# Helix and Strand: A Minibinder on a MaoC Family Dehydratase

The target was a MaoC family dehydratase from the Terrabacteria group.

Target sequence: MGFELPGVKKQMVIQLMGSSAWGRTNPIHWDYETSVASGLPAPIATGQMSTAYLGEMLVQSFGEAVFKGSKMQCKYISPIFAGDTVTAKGVVRETTPVGGHIRFKVEMWVENQDGKLVTVGSAEITV

Starting minibinder: SDELLKLFNKALEKAFEEFYKYLEENPEELEKDIPSFSGVFNYGGGKPIRLRLLLSKNDEMTIIFEEVYPSKELLQ

The predicted pose of the binder on its target:
Amino acid sequence: MGFELPGVKKQMVIQLMGSSAWGRTNPIHWDYETSVASGLPAPIATGQMSTAYLGEMLVQSFGEAVFKGSKMQCKYISPIFAGDTVTAKGVVRETTPVGGHIRFKVEMWVENQDGKLVTVGSAEITV
Amino acid sequence: SDELLKLFNKALEKAFEEFYKYLEENPEELEKDIPSFSGVFNYGGGKPIRLRLLLSKNDEMTIIFEEVYPSKELLQ
Repeated sequence: MGFELPGVKKQMVIQLMGSSAWGRTNPIHWDYETSVASGLPAPIATGQMSTAYLGEMLVQSFGEAVFKGSKMQCKYISPIFAGDTVTAKGVVRETTPVGGHIRFKVEMWVENQDGKLVTVGSAEITV
Repeated sequence: SDELLKLFNKALEKAFEEFYKYLEENPEELEKDIPSFSGVFNYGGGKPIRLRLLLSKNDEMTIIFEEVYPSKELLQ
């Protein structure tokens, strides 16, 4: 059993998904007609958006330490659709003293509104 | 703080933008086992960080945040 971090919840709106600098020029990310023609119920977000939400969660708990020698790993395992509500969550699994600092190992993930995992990952931050 | 979150989001957004632009311009990088990109970004007050982005073929993204000391790395 580990220490649970405060989570980050986001409402997936089309304006963020298709027009962002993160999106590729593929209309599947922002055009409902194209997405439906491709067999999807709605446009899908880029996986990188979920990585950003996990990063926000880490910055909220670890602050500037995230910028100073940390590592994030993420695997995108399911699509995020326009209209979804996603929640980034994380648990501190290990702490290790390293000199005058503490290294935290975090298991983290993103769930949609149905509790389905869409992104899984881990992080290492030294404070 | 809210300011630190804004700086984090700006740096990450720019890093991903430049990564995917690099891959579009250099399609041979996608043929490697681990396509990767590295760039230096400011997160506030002229404080640079290096972000290294590695994308494996199984959709795993690794992001490494490294300290940048004000010497050789600022000249790149």

Both the structures and every effect on binding described here were computed with a structure prediction model; nothing was measured in a laboratory.

## 1. E13R and E60Y

The first variant carried E13R and E60Y, and the pair was predicted to be neutral: it scored about level with the starting design, our first parent. Glu13, on the binder's first helix, had packed against the target's Trp22, and Arg13 did the same. Glu60, on the third strand, had only grazed the target's Gln73, Cys74 and Lys75, whereas Tyr60 packed on Cys74 and Lys75. Meanwhile, binder Leu4 lost its contacts with Val59 and Phe67. Perhaps gains and losses cancelled. The parent stayed.

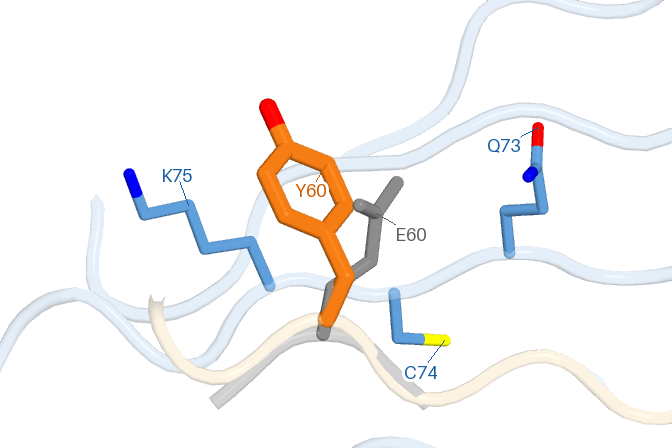
Close-up of E60Y, with the old side chain in gray, the new one in orange and the target's Gln73, Cys74 and Lys75 in blue. Only one of the repeated predictions is pictured each time, with dashes for its possible hydrogen bonds; the text follows the consensus of the predictions, so the two can differ.

## 2. L4R and E66N

Next came L4R with E66N, expected to hurt binding badly. In the parent, Leu4 sat near the start of the first helix and packed on the target's Val59, Gly63, Glu64 and Phe67. Glu66, on the third strand, made only light contact with Phe67 and Gly69. The variant was not placed with confidence, so its new contacts can't be read. One likely reason is that a charged arginine suited the greasy Val59 and Phe67 poorly, though E66N may have contributed. The parent stayed.

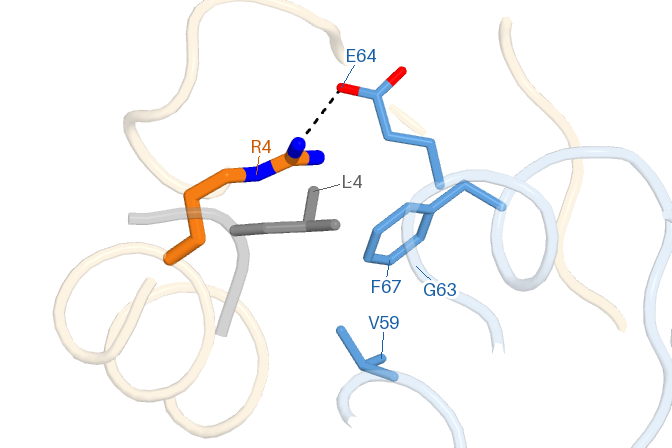
Close-up of L4R, with the target's Val59, Gly63, Glu64 and Phe67.

## 3. F16M and E66L

This variant combined F16M and E66L, and it was a far poorer predicted binder than the parent. Phe16, in the middle of the first helix, had packed on the target's Trp22, Gln48 and Thr51. Glu66 again had only light contacts to lose. No reliable placement came back for the variant. Methionine is greasy but has no aromatic ring, which may have mattered beside Trp22; the pair leaves the two mutations unseparated. The parent was unchanged.

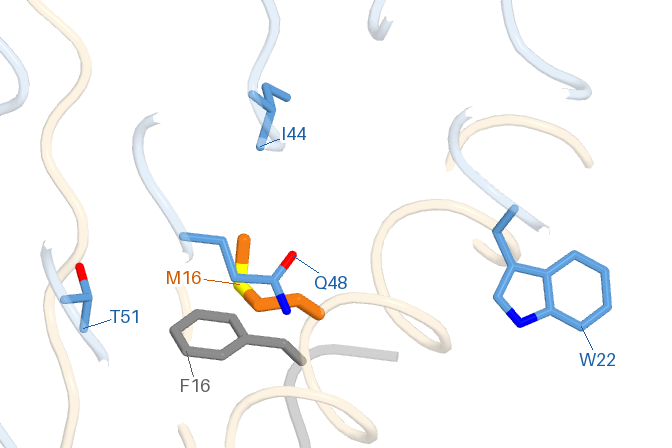
Close-up of F16M, with the target's Trp22, Ile44, Gln48 and Thr51.

## 4. N9Y and E60F

With N9Y and E60F together, the score barely moved, so no real change in binding was predicted. Asn9, on the helix, had packed on the target's Glu56 and hydrogen-bonded to it. Tyr9 kept both interactions and added packing on Ala52. On the strand, Phe60 packed on Gln73, Cys74 and Lys75, where Glu60 had only brushed them. More contact did not bring a better score, and the contacts don't say why. The parent held its place.

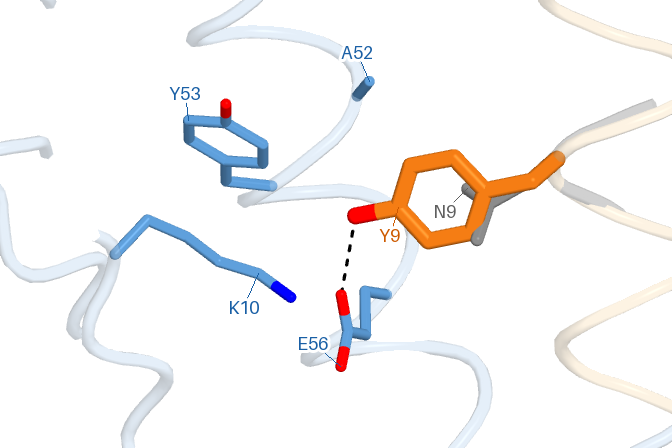
Close-up of N9Y, with the target's Lys10, Ala52, Tyr53 and Glu56.

## 5. F8Y and E17D

F8Y and E17D made a variant that was inferior to the parent by the score. Phe8, on the helix, had packed on the target's Gly55, Val59, Val66 and Phe67. Tyr8 gave up Val66 but gained Ala52 and Glu56, along with a side-chain hydrogen bond to the backbone of Ala52. Residue 17 touched the target only lightly, as glutamate near Ala21 and as aspartate near Ala21 and Trp22. These contacts don't account for the loss, and neither mutation can be blamed alone. The parent remained.

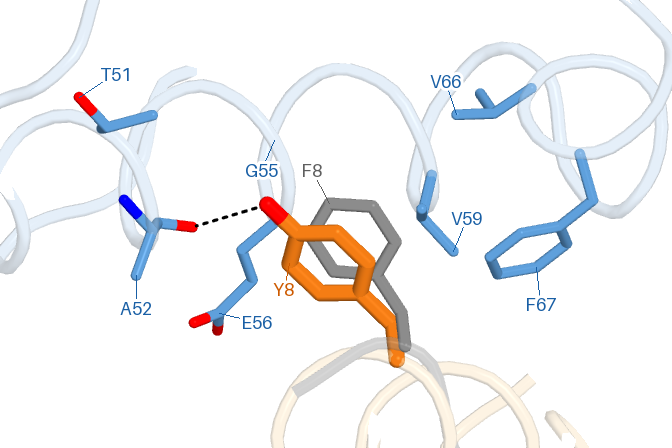
Close-up of F8Y, with the target's Thr51, Ala52, Gly55, Glu56, Val59, Val66 and Phe67.

## 6. Y20T and I63W

Y20T plus I63W gave a predicted loss. Tyr20, toward the end of the first helix, had packed on the target's Arg24 and Gln48 and hydrogen-bonded to Gln48. Thr20 merely skimmed Thr25, probably because it was too short to reach the old partners. On the third strand, Trp63 kept the backbone hydrogen bond with Met72 that Ile63 had made, and added packing on Thr51. Elsewhere, binder Glu13 let go of Trp22. The two mutations were not tested apart, and the parent stayed.

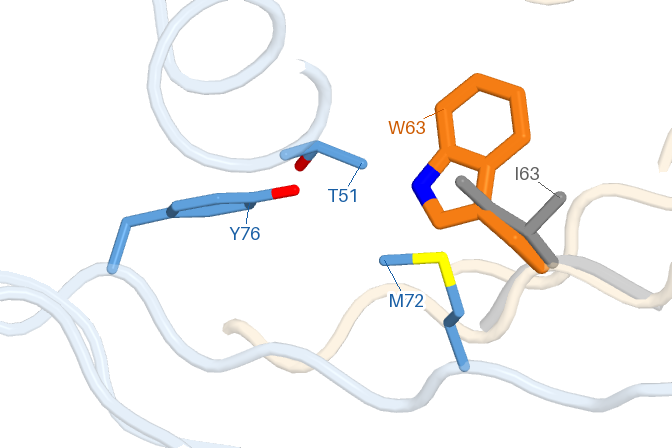
Close-up of I63W, with the target's Thr51, Met72 and Tyr76.

## 7. L5T and Y43L

For L5T and Y43L, the predicted effect was close to nil. Leu5, on the helix, had packed on the target's Glu56, Val59 and Gln60; Thr5 held only Glu56. Tyr43, in a loop, had packed on Glu64 and Phe67 and hydrogen-bonded to Glu64, while Leu43 kept only Phe67. Binder Glu13 picked up a hydrogen bond to the backbone of Ala21, which may have offset part of this. The pair seemed tolerated, but the parent was kept.

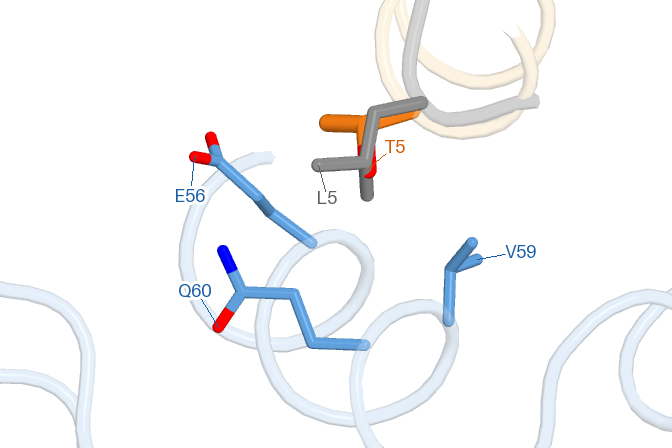
Close-up of L5T, with the target's Glu56, Val59 and Gln60.

## 8. N9Y and E17K

Here N9Y returned, this time with E17K, and the variant was a better predicted binder than the parent. Tyr9 kept its packing on the target's Glu56 and its hydrogen bond there, and also packed on Trp22 and Ala52. Lys17 packed on Trp22, where Glu17 had only brushed Ala21. The likely benefit was more side-chain surface around Trp22. Because N9Y had been neutral beside E60F, the gain can't be assigned to it alone. Both mutations were carried forward in a new parent.

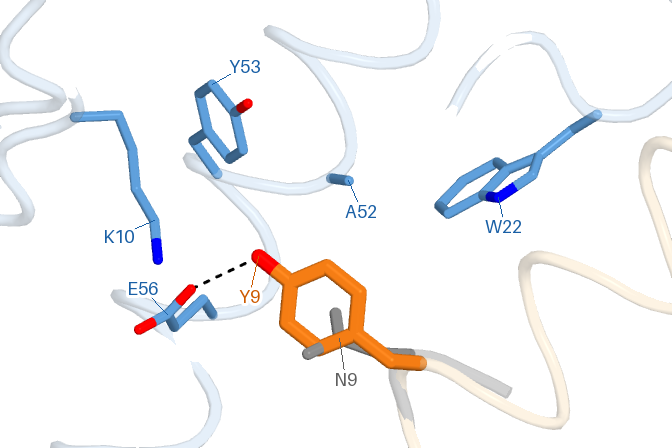
Close-up of N9Y, with the target's Lys10, Trp22, Ala52, Tyr53 and Glu56.

## 9. F8Y and K17S

Against that new parent, F8Y and K17S together were expected to make little difference. Phe8 had packed on the target's Gly55, Val59 and Phe67. Tyr8 kept these, added Ala52 and Glu56, and formed side-chain hydrogen bonds to the backbones of both. Ser17 lost the lysine's packing on Trp22, but its backbone hydrogen-bonded with the backbone of Trp22. Binder Tyr9 also lost Ala52. The mixed changes fit a level score, and the parent stayed.

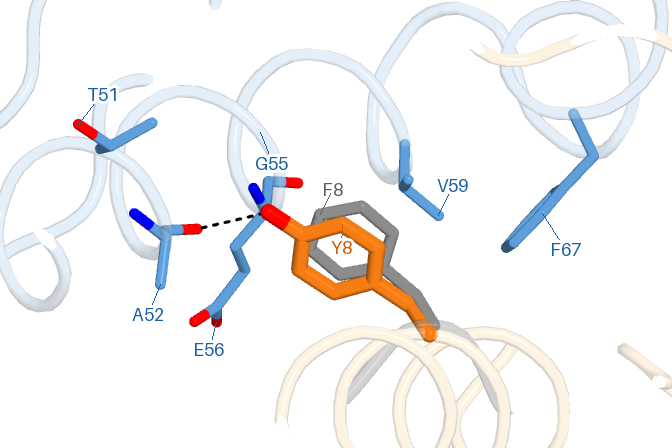
Close-up of F8Y, with the target's Thr51, Ala52, Gly55, Glu56, Val59 and Phe67.

## 10. E60K and F65Q

The variant with E60K and F65Q was far inferior to the parent by the score. Phe65, on the third strand, had packed on the target's Phe67 and Met72, with backbone hydrogen bonds to Gly69 and Ser70. Gln65 kept Phe67 and the Ser70 bond but lost the rest. Residue 60 moved from packing on Lys75 to packing on Gln73. A polar glutamine probably made a weaker partner for the greasy surface than phenylalanine, although E60K may share the blame. The parent was retained.

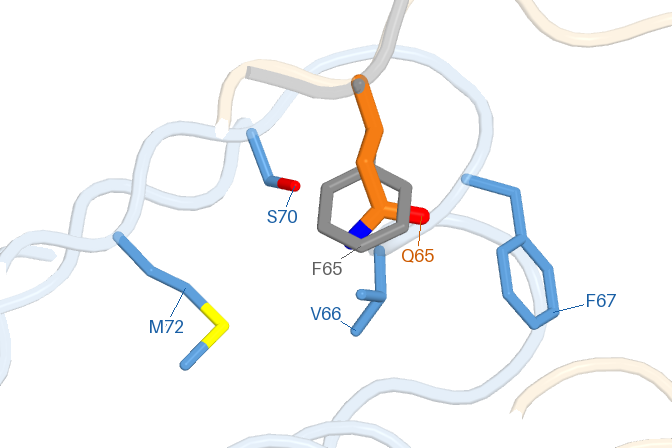
Close-up of F65Q, with the target's Val66, Phe67, Ser70 and Met72.

## 11. K21R and E66R

K21R and E66R together brought a predicted gain. Residue 21, on the helix, had no steady contact with the target before or after. On the strand, Glu66 had lightly touched Phe67; Arg66 lightly touched Phe67, Lys68, Gly69 and Ser70. Next to it, binder Glu67 gained a backbone hydrogen bond with Lys68. Arginine's longer side chain may have helped it reach more of the target, but such light contacts leave the gain only partly explained. Both mutations passed into the new parent.

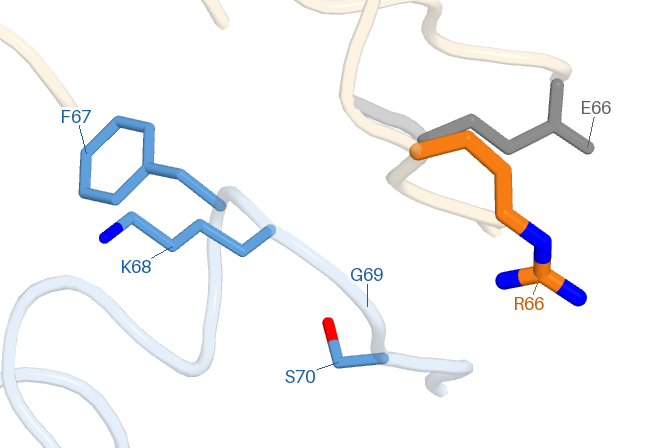
Close-up of E66R, with the target's Phe67, Lys68, Gly69 and Ser70.

## 12. L5Y and E67Y

L5Y with E67Y was expected to hurt binding severely. Leu5 had packed on the target's Glu56, Val59 and Gln60, but Tyr5 only grazed the first two. Tyr67, on the strand, looked busier: it packed on Glu64, Phe67 and Lys68 and hydrogen-bonded to Glu64, while its backbone bond shifted from Lys68 to Phe67. Tyrosine may simply have been too bulky where Leu5 had sat, though E67Y could equally have done harm. The parent stayed.

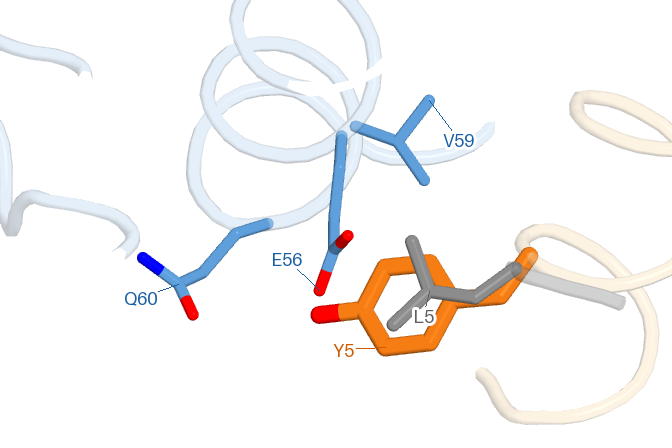
Close-up of L5Y, with the target's Glu56, Val59 and Gln60.

## 13. Y20M and E60D

With Y20M and E60D, the model returned a large predicted loss. Tyr20 had packed on the target's Arg24 and Gln48 and hydrogen-bonded to Gln48. Met20 packed on Gly23 and Arg24 but lost Gln48 altogether, plausibly because methionine lacks tyrosine's hydroxyl group. Asp60 still packed on Lys75, as Glu60 had. Other contacts shifted too: binder Glu73 gained a hydrogen bond to His101, while binder Phe65 lost Met72. The parent was not replaced.

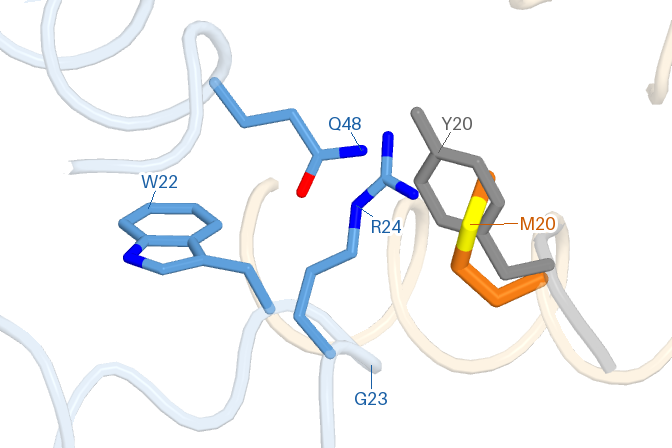
Close-up of Y20M, with the target's Trp22, Gly23, Arg24 and Gln48.

## 14. F8Y and R66E

This variant paired F8Y with R66E, which restored the original glutamate, and it scored about the same as the parent. Tyr8 again packed on the target's Ala52, Gly55, Glu56, Val59 and Phe67, with a side-chain hydrogen bond to the backbone of Ala52. Glu66 kept light contact with Phe67 and Lys68 but lost Gly69 and Ser70. Binder Tyr9 lost Ala52 and Phe65 lost Met72, which may have balanced the gains. The parent stood.

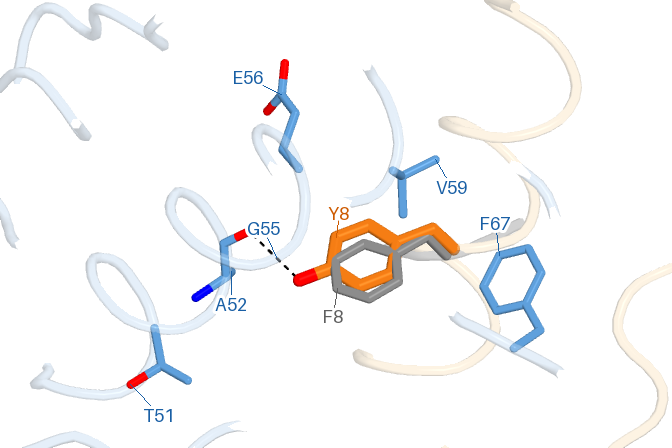
Close-up of F8Y, with the target's Thr51, Ala52, Gly55, Glu56, Val59 and Phe67.

## 15. A11Y and L12I

A11Y and L12I, neighbors on the first helix, made a variant superior to the parent by the score. Ala11 had made no steady contact; Tyr11 packed on the target's Phe67. Ile12 kept Leu12's packing on Trp22 but gave up Ala52. Around them, binder Leu7 gained Phe67 and Phe16 gained Thr51, while Leu4 and Tyr43 let go of Phe67. The larger, aromatic Tyr11 probably offered Phe67 a better surface than alanine, but the pair was tested only together. Both mutations were carried forward.

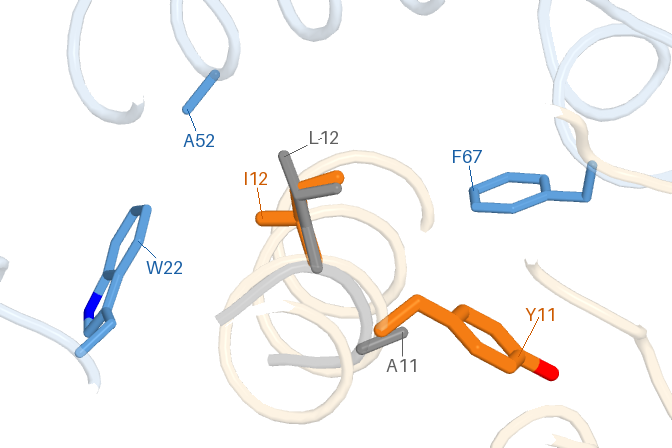
Close-up of L12I and A11Y, with the target's Trp22, Ala52 and Phe67.

## 16. L7E and N58Q

L7E and N58Q gave a poorer predicted binder than the new parent. Leu7, on the helix, had packed on the target's Phe67, which Glu7 hardly met. Residue 58, in a loop, stayed in light contact with Lys75 as either asparagine or glutamine. Some contacts appeared elsewhere, including binder Tyr43 on Phe67, but they did not rescue the score. A charged glutamate was probably a poor match for a greasy aromatic ring. The parent remained.

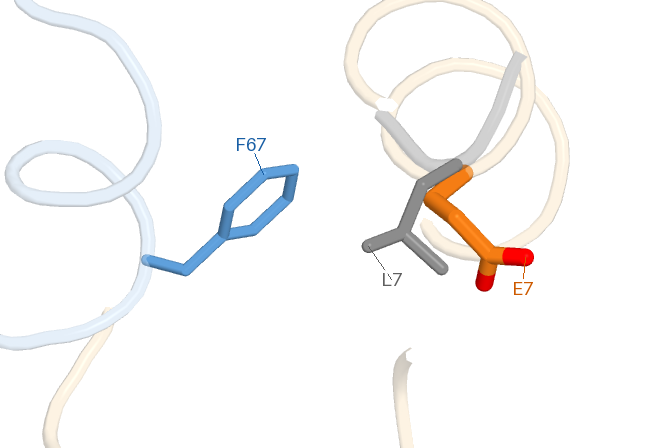
Close-up of L7E, with the target's Phe67.

## 17. F65Q and E67Q

F65Q came back, now beside E67Q, and the variant was expected to bind far worse. In the parent, Phe65 had packed on the target's Val66 and Phe67, with a backbone hydrogen bond to Ser70. Glu67 had packed on Lys68 and paired with it through the backbone. The variant had no trustworthy placement, so its contacts remain unknown. As before, polar glutamine was probably a weak substitute for phenylalanine, though losing Glu67's charge near Lys68 may also have counted. The parent stayed.

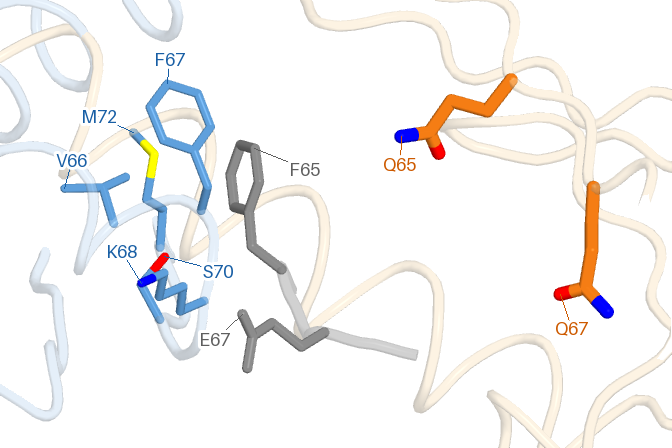
Close-up of F65Q and E67Q, with the variant laid onto the earlier design's pose and the target's Val66, Phe67, Lys68, Ser70 and Met72.

## 18. L4R and M61F

L4R was tried again, with M61F, and a large predicted loss followed. Leu4 had packed on the target's Gly63 and Glu64; Arg4 kept only Gly63. On the strand, Met61 had packed on Cys74 and Tyr76, and Phe61 lost both while keeping the backbone hydrogen bond with Cys74. Binder Tyr9 also lost Trp22, and Asp59 lost its backbone bond with Tyr76. Arginine's charge near Glu64 evidently wasn't enough to compensate. The two mutations can't be separated, and the parent stayed.

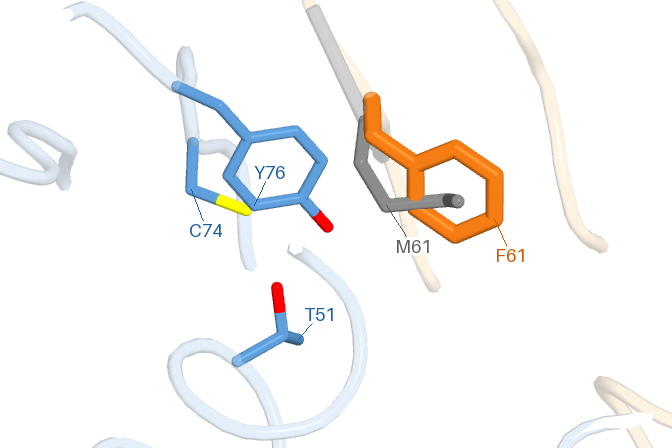
Close-up of M61F, with the target's Thr51, Cys74 and Tyr76.

## What this target wants from a binder

The best design was therefore the parent from variant 15, carrying N9Y, A11Y, L12I, E17K, K21R and E66R. It was a far better predicted binder than the starting design.

Final design: SDELLKLFYKYIEKAFKEFYRYLEENPEELEKDIPSFSGVFNYGGGKPIRLRLLLSKNDEMTIIFREVYPSKELLQ

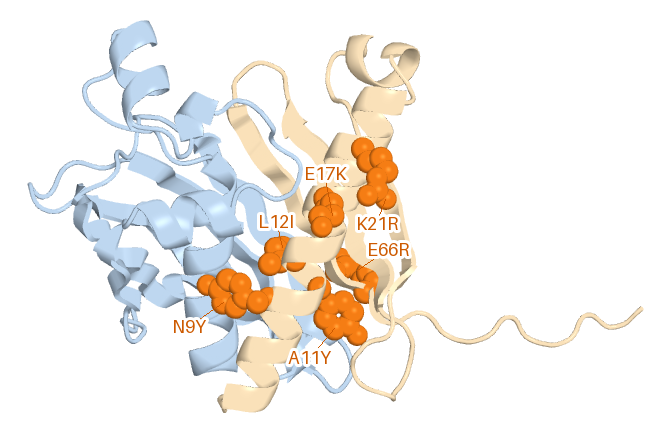
The whole final complex, with the target in pale blue, the binder in pale orange and the side chains that differ from the start as orange spheres.

The predictions favor a greasy, aromatic-rich first helix. Leu4, Leu7 and Phe8 lined the stretch from Ala52 to Phe67, and Tyr11 joined them on Phe67. Arginine at 4 appeared in two large losses and glutamate at 7 in a plain one, so charge there is best avoided. Position 8 accepted tyrosine in two of three tests. Position 5 tolerated threonine, but tyrosine there came with a large loss.

Around Trp22, the predictions favor Tyr9, Ile12 and Phe16, with Tyr20 reaching Gln48. Both replacements at 20 lost that contact and scored worse. Position 13 seemed indifferent to the sign of its charge.

On the third strand, backbone pairing with the target's edge, from Lys68 to Tyr76, carried much of the contact. Phe65 is the side chain to keep, since glutamine there came with two large losses. Glu67 suits Lys68, and Arg66 is favored only tentatively, because glutamate did about as well. Position 60 accepted large aromatics without gaining from them.

Nearly all of these lessons come from paired mutations, so each is a lead to test one change at a time.